Researcher: The target is an archaeal ferritin: MKPGKKTGELMNVQVTQEFLAAYKYFGMAAYFDSQSLQGFAHWMKVQAKEELSHAMKFYEHLHDRGSTVSLGSIEKQETNFASALAAVQEALAHEQRVTILINAIAEASEQEKDYPSRNFIGWFIAEQVEEESSAYLLIEQVKMVGESKPSLLMLDRKLAKRE

The starting design is an 86-residue minibinder: SMSPEERAEVQRRLFMRLMLLLQILLDEAQDPAEKADLQSIMRRAEAAYRAGELREFMEDVRGTTTNPEVRMIVEEGLAMAEAADQ

Predicted complex (target, then binder):
């Protein structure tokens, strides 16, 4: 059974938005690599791969529901930031914007009584709680260690272990 | 020159930084003697923080530790404490 009209439109836009999320995290990774903070860059690359899997979840759901996936354009993403703190703050701001989009899909699915979509989006509702929490923790860790290179390099080693 | 609230916040940040970085070293440590040493340093840091003696503790550790990474952690912490006093 096809998604509700609004729900299907929003989920289709979300496929592109999840690819944009991956592209944004790759931009942050490029920044951290340019600063010789390869653990931070690794953390961002792991997140970028997760965003690609999120895009595929939306893609496959739309296909399984008999909808044609359409892709929008993806705008240029930043590869330069004022500091490590600025980059990780952008990661949180990005996740907060995605949460708004996920919530809009949930609302549309409820209004249209699109129960398969409502059940599907529940995974993303929970995922966004984790995503915002992880980004917030990273910000707090950067604030705690300070912006000196020796301090950031110690945190960098911890972040390099993300799987 | 700082208010009591500002001084307390500086001490809290120095303590939280110290404990985070020591935990990173503890998580990486494989040798039981090294782990025990790091755990001891962390307990002493907590006691020093509660006693309002964190700077003196870091100065002592800087002078006595044989772990170069612990030395770097406390040296940076002392530099941050000095910067906050200015």
């Amino acid at each position: 059974m096809k998604p509700g009209k609004k729900t299907g439109e929003l989920m289709n836009v979300q496929v592109t938005q999840e690819f944009l999320a991956a592209y944004k995290y790759f931009g942050m990774a490029a920044y951290f690599d340019s600063q010789s903070l390869q653990g931070f860059a690794h953390w961002m690359k792991v997140q970028a791969k997760e965003e690609l899997s999120h895009a595929m979840k939306f893609y496959e759901h739309l296909h399984d529901r008999g909808s044609t996936v359409s892709l929008g354009s993806i705008e240029k993403q930043e590869t330069n930031f004022a500091s490590a703190l600025a980059a990780v703050q952008e990661a949180l701001a990005h996740e907060q914007r995605v949460t708004i989009l996920i919530n809009a899909i949930a609302e549309a699915s409820e209004q249209e009584k699109d129960y398969p979509s409502r059940n599907f989006i529940g995974w993303f509702i929970a995922e966004q709680v984790e995503e915002e929490s992880s980004a917030y923790l990273l910000i707090e860790q950067v604030k705690m260690v300070g912006e000196s290179k020796p301090s950031l390099l110690m945190l960098d080693r911890k972040l390099a272990k993300r799987e | 020159s700082m208010s009591p609230e500002e001084r307390a916040e500086v001490q809290r940040r120095l303590f939280m930084r110290l404990m985070l970085l020591l935990q990173i070293l503890l998580d990486e440590a494989q040798d039981p003697a090294e782990k025990a040493d790091l755990q001891s340093i962390m307990r002493r840091a907590e006691a020093a923080y509660r006693a309002g003696e964190l700077r003196e503790f870091m100065e002592d550790v800087r002078g006595t530790t044989t772990n170069p990474e612990v030395r770097m952690i406390v040296e940076e912490g002392l530099a941050m404490a000095e910067a906050a006093d200015q």

How does it sit?

Modeller: Binder helices 1 and 4 cover a mostly helical patch of the target, running from Gln141 to Lys161; all lower residue numbers here belong to the binder. Nonpolar side chains meet the target's Met144, Val145 and Met154, while glutamates pair with its Arg157 and Lys161. All structures and all changes in binding are computed, not measured.

Researcher: With that as the reference, what about L20M/E69Y? Leu20 packs against Gln141, Met144 and Val145, and Glu69 forms a salt bridge with Arg157.

Modeller: This variant is expected to be a much weaker binder. Met20 keeps the same neighbours, but Tyr69 only grazes Arg157, so the lost charge pair is the likelier cause.

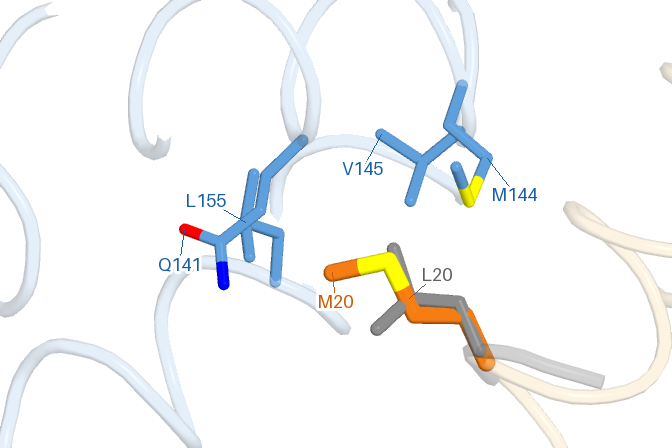
L20M beside the target's Gln141, Met144 and Val145, with the old side chain gray, the new one orange and target residues blue. Only one of the repeated predictions is pictured each time, with dashes for its possible hydrogen bonds; only those that persist from model to model count as bonds in the text.

Researcher: And L22G/R55E/E69K? Of these, only Glu69 holds a steady target contact, with Arg157.

Modeller: The substitutions are predicted to diminish binding. Lys69 puts a positive charge near Arg157, probably repelling it, and glycine may destabilize helix 1.

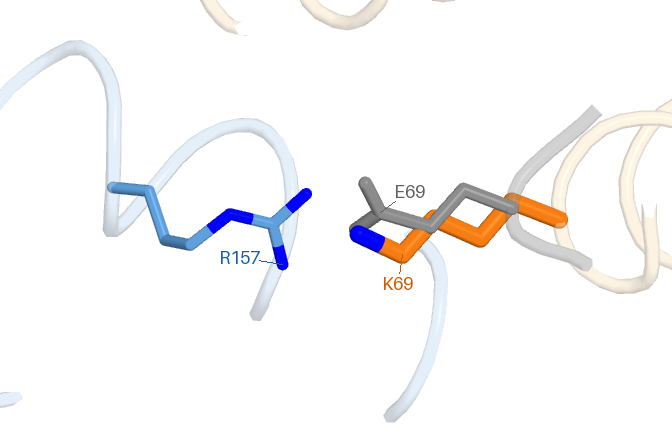
E69K beside the target's Arg157.

Researcher: L20M/L21Q alters neighbouring leucines. Both touch Val145, and Leu21 also reaches Met154.

Modeller: That is predicted to be strongly deleterious, and no reliable binding arrangement emerges. Polar glutamine may suit this greasy surface poorly.

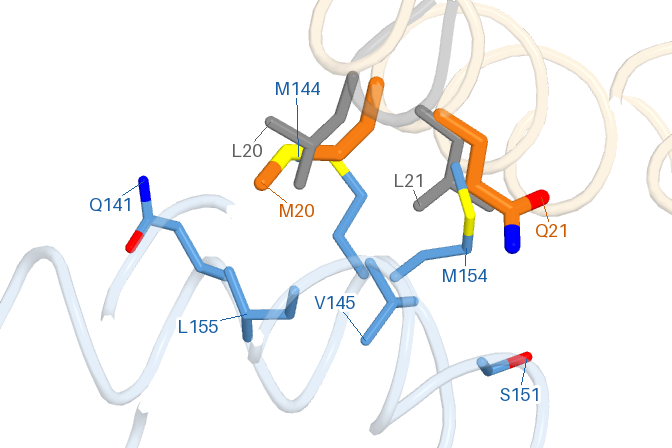
L20M/L21Q with the target's Met144, Val145 and Met154.

Researcher: What of E28T/I73L? Glu28 bridges to Arg157 and Lys161, while Ile73 rests on Met154.

Modeller: A weaker binder is expected. Leu73 still meets Met154, which Ile24 now touches too, but Thr28 merely packs against Arg157. Losing the salt bridges probably matters most.

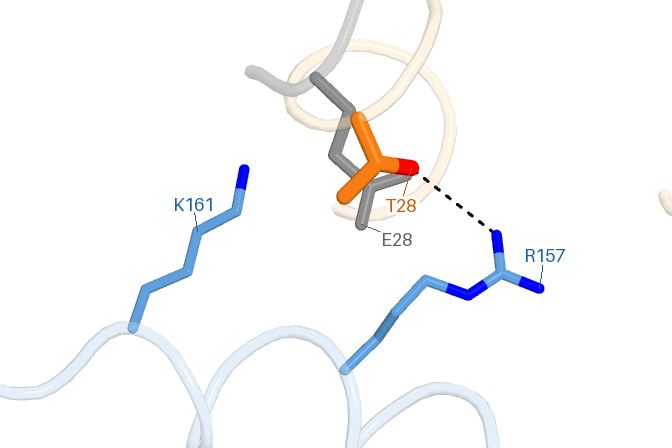
E28T near the target's Arg157 and Lys161.

Researcher: In M16K/L20F, both original residues lie against Met144, with Leu20 also on Gln141 and Val145.

Modeller: The pair is predicted to boost binding and becomes the reference. Lys16 hardly reaches Met144, whereas Phe20 retains leucine's contacts and adds Leu155 and Lys158. The larger ring plausibly fills space that leucine leaves open, though neither substitution appears alone.

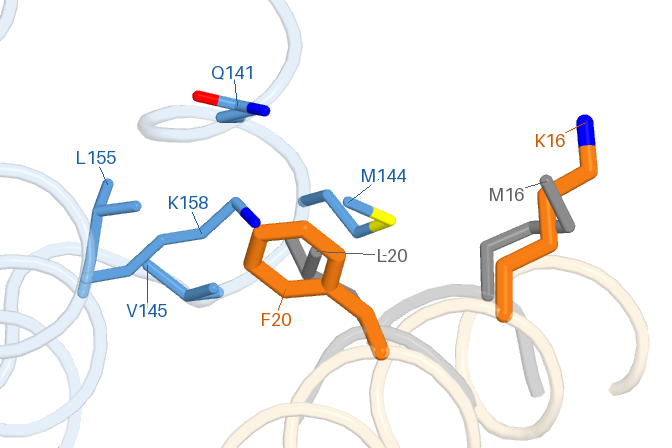
M16K/L20F with the target's Met144, Val145, Leu155 and Lys158.

Researcher: How about F20L/L21Y/E69W? It replaces that ring, Leu21 on Val145 and Met154, and the Glu69 bridge to Arg157.

Modeller: Predicted binding diminishes sharply, and the binder's placement is uncertain. Less packing at 20, crowding at 21 and lost charge at 69 could each contribute.

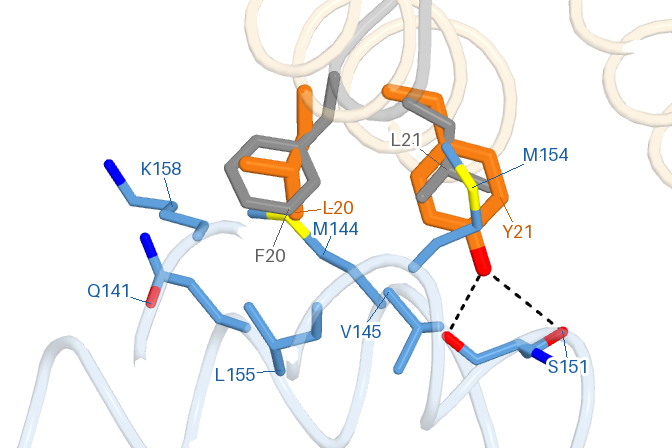
F20L/L21Y with the target's Val145, Met154 and Leu155.

Researcher: And F20R/M72Y? Phe20 spans Met144, Val145 and Leu155 among others, and Met72 touches Pro150 and Met154.

Modeller: This is expected to be a far weaker binder, with no trustworthy pose. Arginine would bring charge into a largely nonpolar site near Lys158, and tyrosine may fit badly.

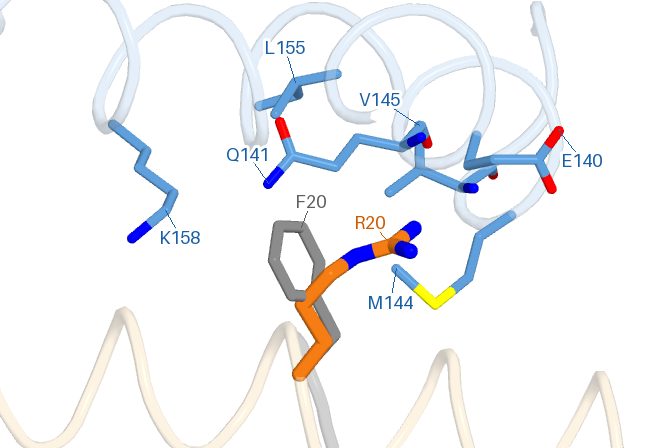
F20R, laid onto the reference's pose, near the target's Met144, Val145, Leu155 and Lys158.

Researcher: E28M/E69Y replaces both glutamates that pair with Arg157, including the partner of Lys161.

Modeller: The effect is predicted to be highly deleterious. Met28 lies against Arg157, Tyr69 brushes Met154, and Ile24 picks up Met154. Such packing apparently cannot replace charge pairing.

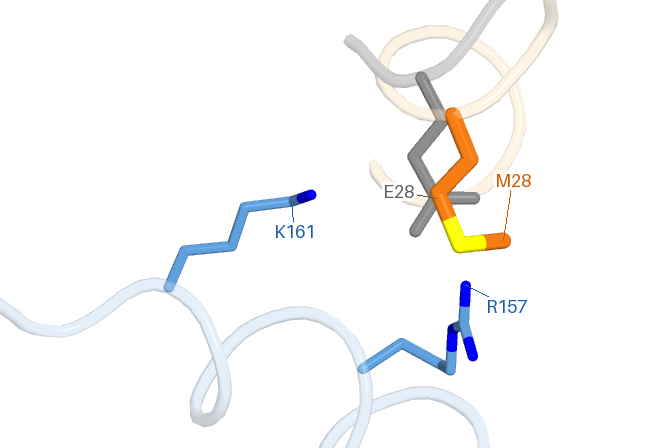
E28M beside the target's Arg157 and Lys161.

Researcher: What about R55E/E69D? Arg55, on helix 3, has no lasting target contact, and Glu69 pairs with Arg157.

Modeller: This variant is expected to be a stronger binder and takes over as the reference. Asp69 preserves the salt bridge, and Glu55 stays off the target. A shorter acid may hold the bridge with less flexibility, or added negative charge may suit this basic patch; the contacts don't decide.

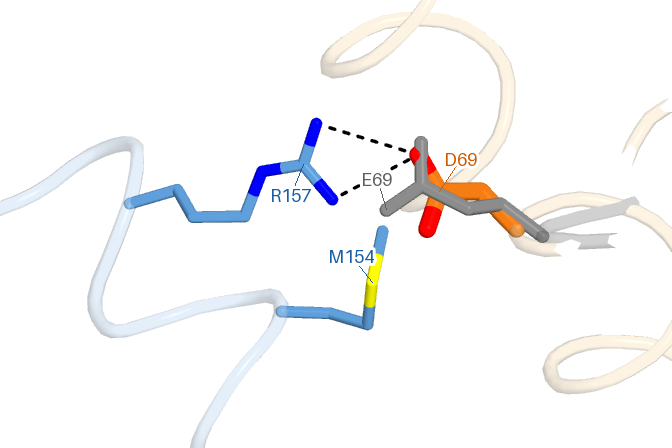
E69D with the target's Met154 and Arg157.

Researcher: Consider L21I/E28I/M80Y. Leu21 sits on Val145 and Met154, Glu28 pairs with Arg157 and Lys161, and Met80 skims Val145.

Modeller: Together they are predicted to diminish binding. Ile21 keeps its partners, Ile28 only packs on Arg157, and Tyr80 makes no stable contact. Despite gains elsewhere, Phe20 loses Lys158, Arg17 loses Met144 and Leu25 loses Met154. Looser packing and missing salt bridges may both count.

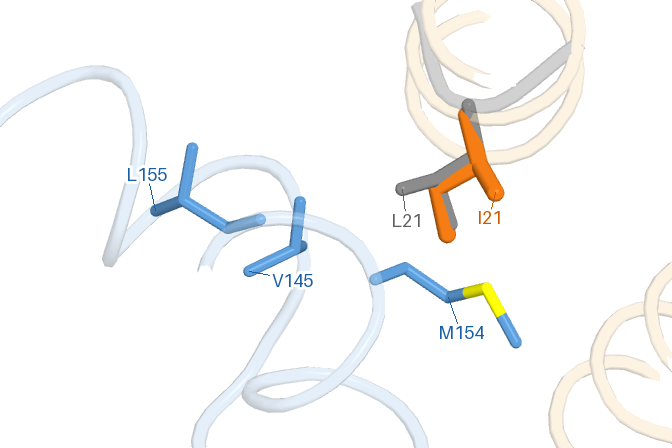
L21I among the target's Val145, Met154 and Leu155.

Researcher: And F20L/D69Q? Phe20 extends to Leu155 and Lys158, and Asp69 bridges to Arg157.

Modeller: A much weaker binder is expected. Leu20 reaches neither Leu155 nor Lys158, and Gln69 offers Arg157 only a neutral hydrogen bond. Both losses probably contribute.

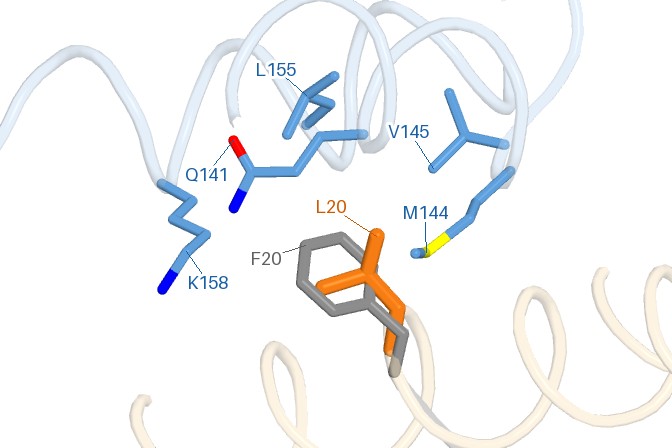
F20L with the target's Val145, Leu155 and Lys158.

Researcher: What happens with R17W/I24Q/E76N? Arg17 packs on Met144 and Val145 and hydrogen-bonds to Ser151 and the Val145 backbone. Ile24 touches Lys158, and Glu76 bonds to Ser148 and touches Pro150.

Modeller: They are predicted to be severely deleterious, leaving the docking uncertain. Tryptophan is unlikely to reproduce arginine's hydrogen bonds, but the blame cannot be apportioned.

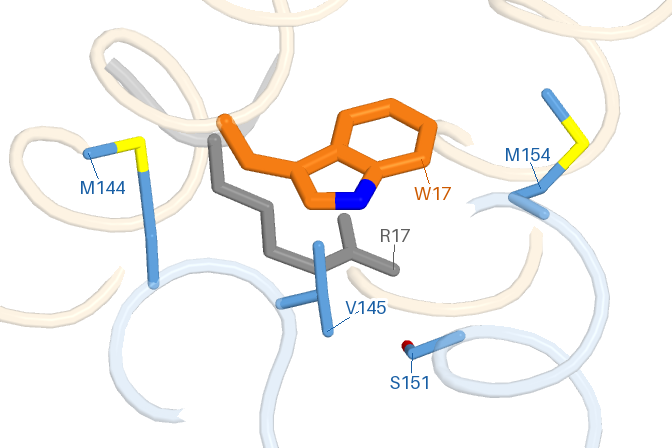
R17W near the target's Met144, Val145 and Ser151.

Researcher: In L22T/L25A/N67Q, Leu25 packs against Met154, while Leu22 and the loop residue Asn67 have no steady target partner.

Modeller: The set is predicted to be beneficial and becomes the reference. Ala25 scarcely touches Met154, but Ile24 and Asp69 now pack against it. A smaller side chain may let them settle closer, although Thr22 and Gln67 could help indirectly.

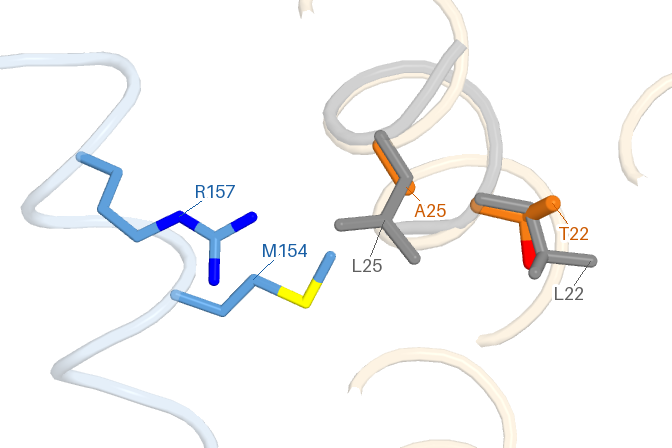
L22T/L25A with the target's Met154 and Arg157.

Researcher: And R17K/F20L/I73W? Arg17 bonds to Val145 and Ser151, Phe20 reaches Leu155 and Lys158, and Ile73 contacts Met154.

Modeller: This is predicted to diminish binding greatly. Lys17 keeps the hydrogen bonds but loses its packing on Met144, Leu20 gives up Leu155 and Lys158, and Trp73 stays on Met154. Reduced packing along helix 1 is a plausible cause.

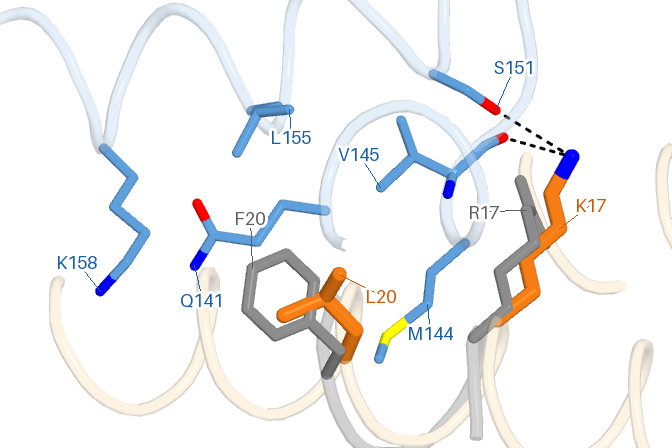
R17K/F20L with the target's Met144, Val145, Ser151 and Leu155.

Researcher: R17H/L21R changes the arginine bonded to Val145 and Ser151, and the leucine on Val145 and Met154.

Modeller: The variant is expected to be a far weaker binder and finds no convincing pose. Histidine may be too short for those bonds, and Arg21 would put charge against nonpolar residues.

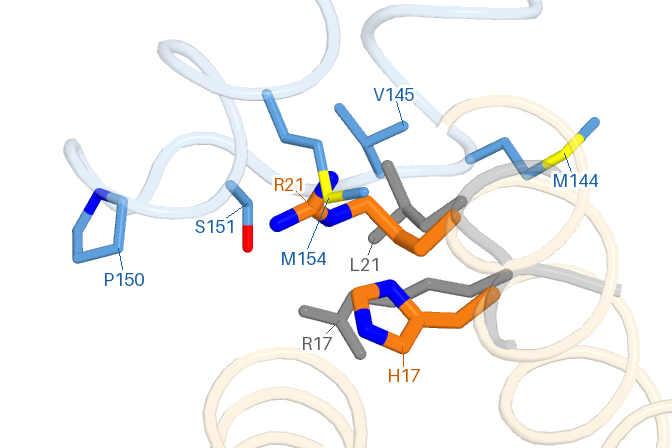
R17H/L21R, laid onto the reference's pose, near the target's Val145, Ser151 and Met154.

Researcher: What about I24V/D69Q/M72L? All three touch Met154. Ile24 also meets Lys158, Asp69 pairs with Arg157, and Met72 meets Pro150 and Ser151.

Modeller: The predicted effect is strongly deleterious. Val24 retains only Lys158, Leu72 only Pro150, and Gln69 just a hydrogen bond to Arg157, while Glu28 loses its Lys161 bridge. Uncovering Met154 and weakening the charge pairing probably act together.

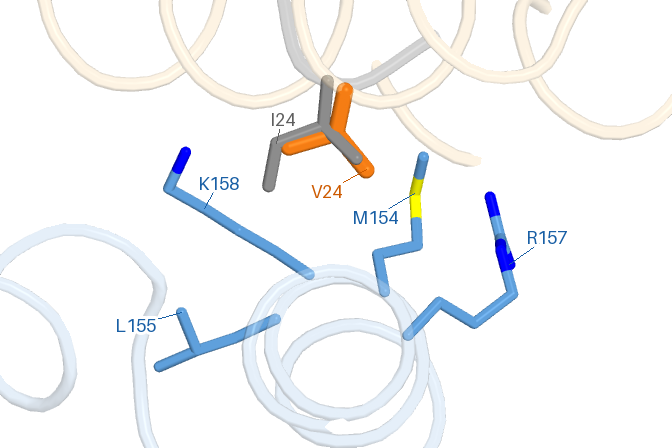
I24V with the target's Met154 and Lys158.

Researcher: And I24F/E76Q? Ile24 packs on Met154 and Lys158, and Glu76 hydrogen-bonds to Ser148.

Modeller: A much weaker binder is expected. Phe24 adds Arg157, and Gln76 keeps Ser148 while touching Pro150, but Phe20 loses Lys158. The rings may compete for space, though the contacts hardly explain so large a drop.

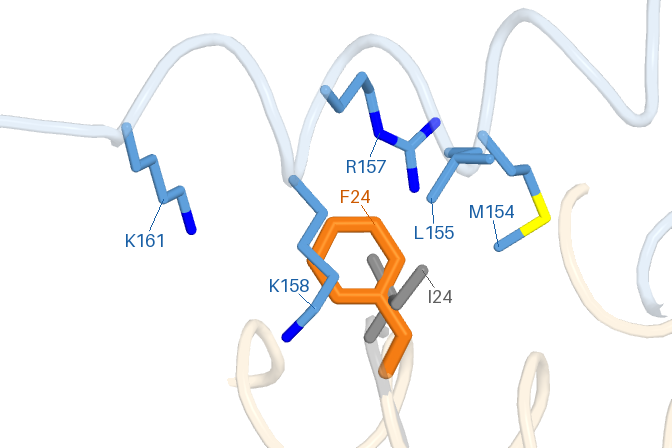
I24F among the target's Met154, Arg157 and Lys158.

Researcher: Which design is best overall?

Modeller: The one carrying M16K/L20F/L22T/L25A/R55E/N67Q/E69D. It is expected to be a much stronger binder than the start, with a confidently modelled interface.

Its sequence is: SMSPEERAEVQRRLFKRLMFLTQIALDEAQDPAEKADLQSIMRRAEAAYRAGELEEFMEDVRGTTTQPDVRMIVEEGLAMAEAADQ

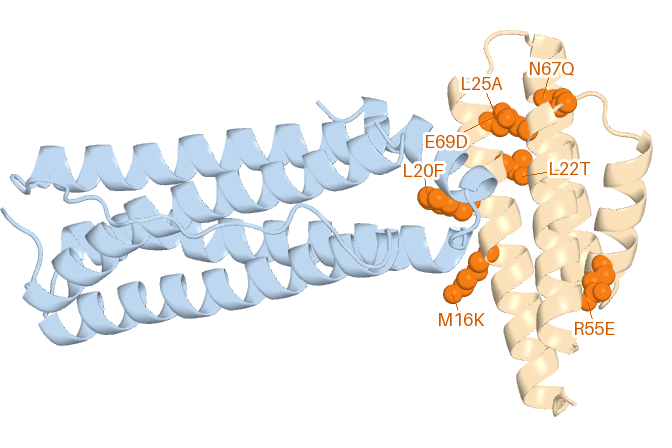
The final complex, with the target pale blue, the binder pale orange and side chains that differ from the start as orange spheres.

Researcher: What does this target want from a binder?

Modeller: The predictions favor a nonpolar core flanked by polar anchors. Phe20 covers the target's Met144, Val145 and Leu155, while Leu21, Ile24, Met72 and Ile73 surround its Met154, with room for a small residue at 25. Acids at 28 and 69 pair with the target's Arg157, and Glu28 also with Lys161. Arg17 hydrogen-bonds to the Val145 backbone and Ser151, and Glu76 to Ser148.

They disfavor neutralizing those acids, putting positive charge at 69, shrinking Phe20, introducing polar or charged residues into the core, and adding aromatic bulk at 21, 24, 72 or 73. Because every variant combines substitutions, these preferences remain inferences for any single position.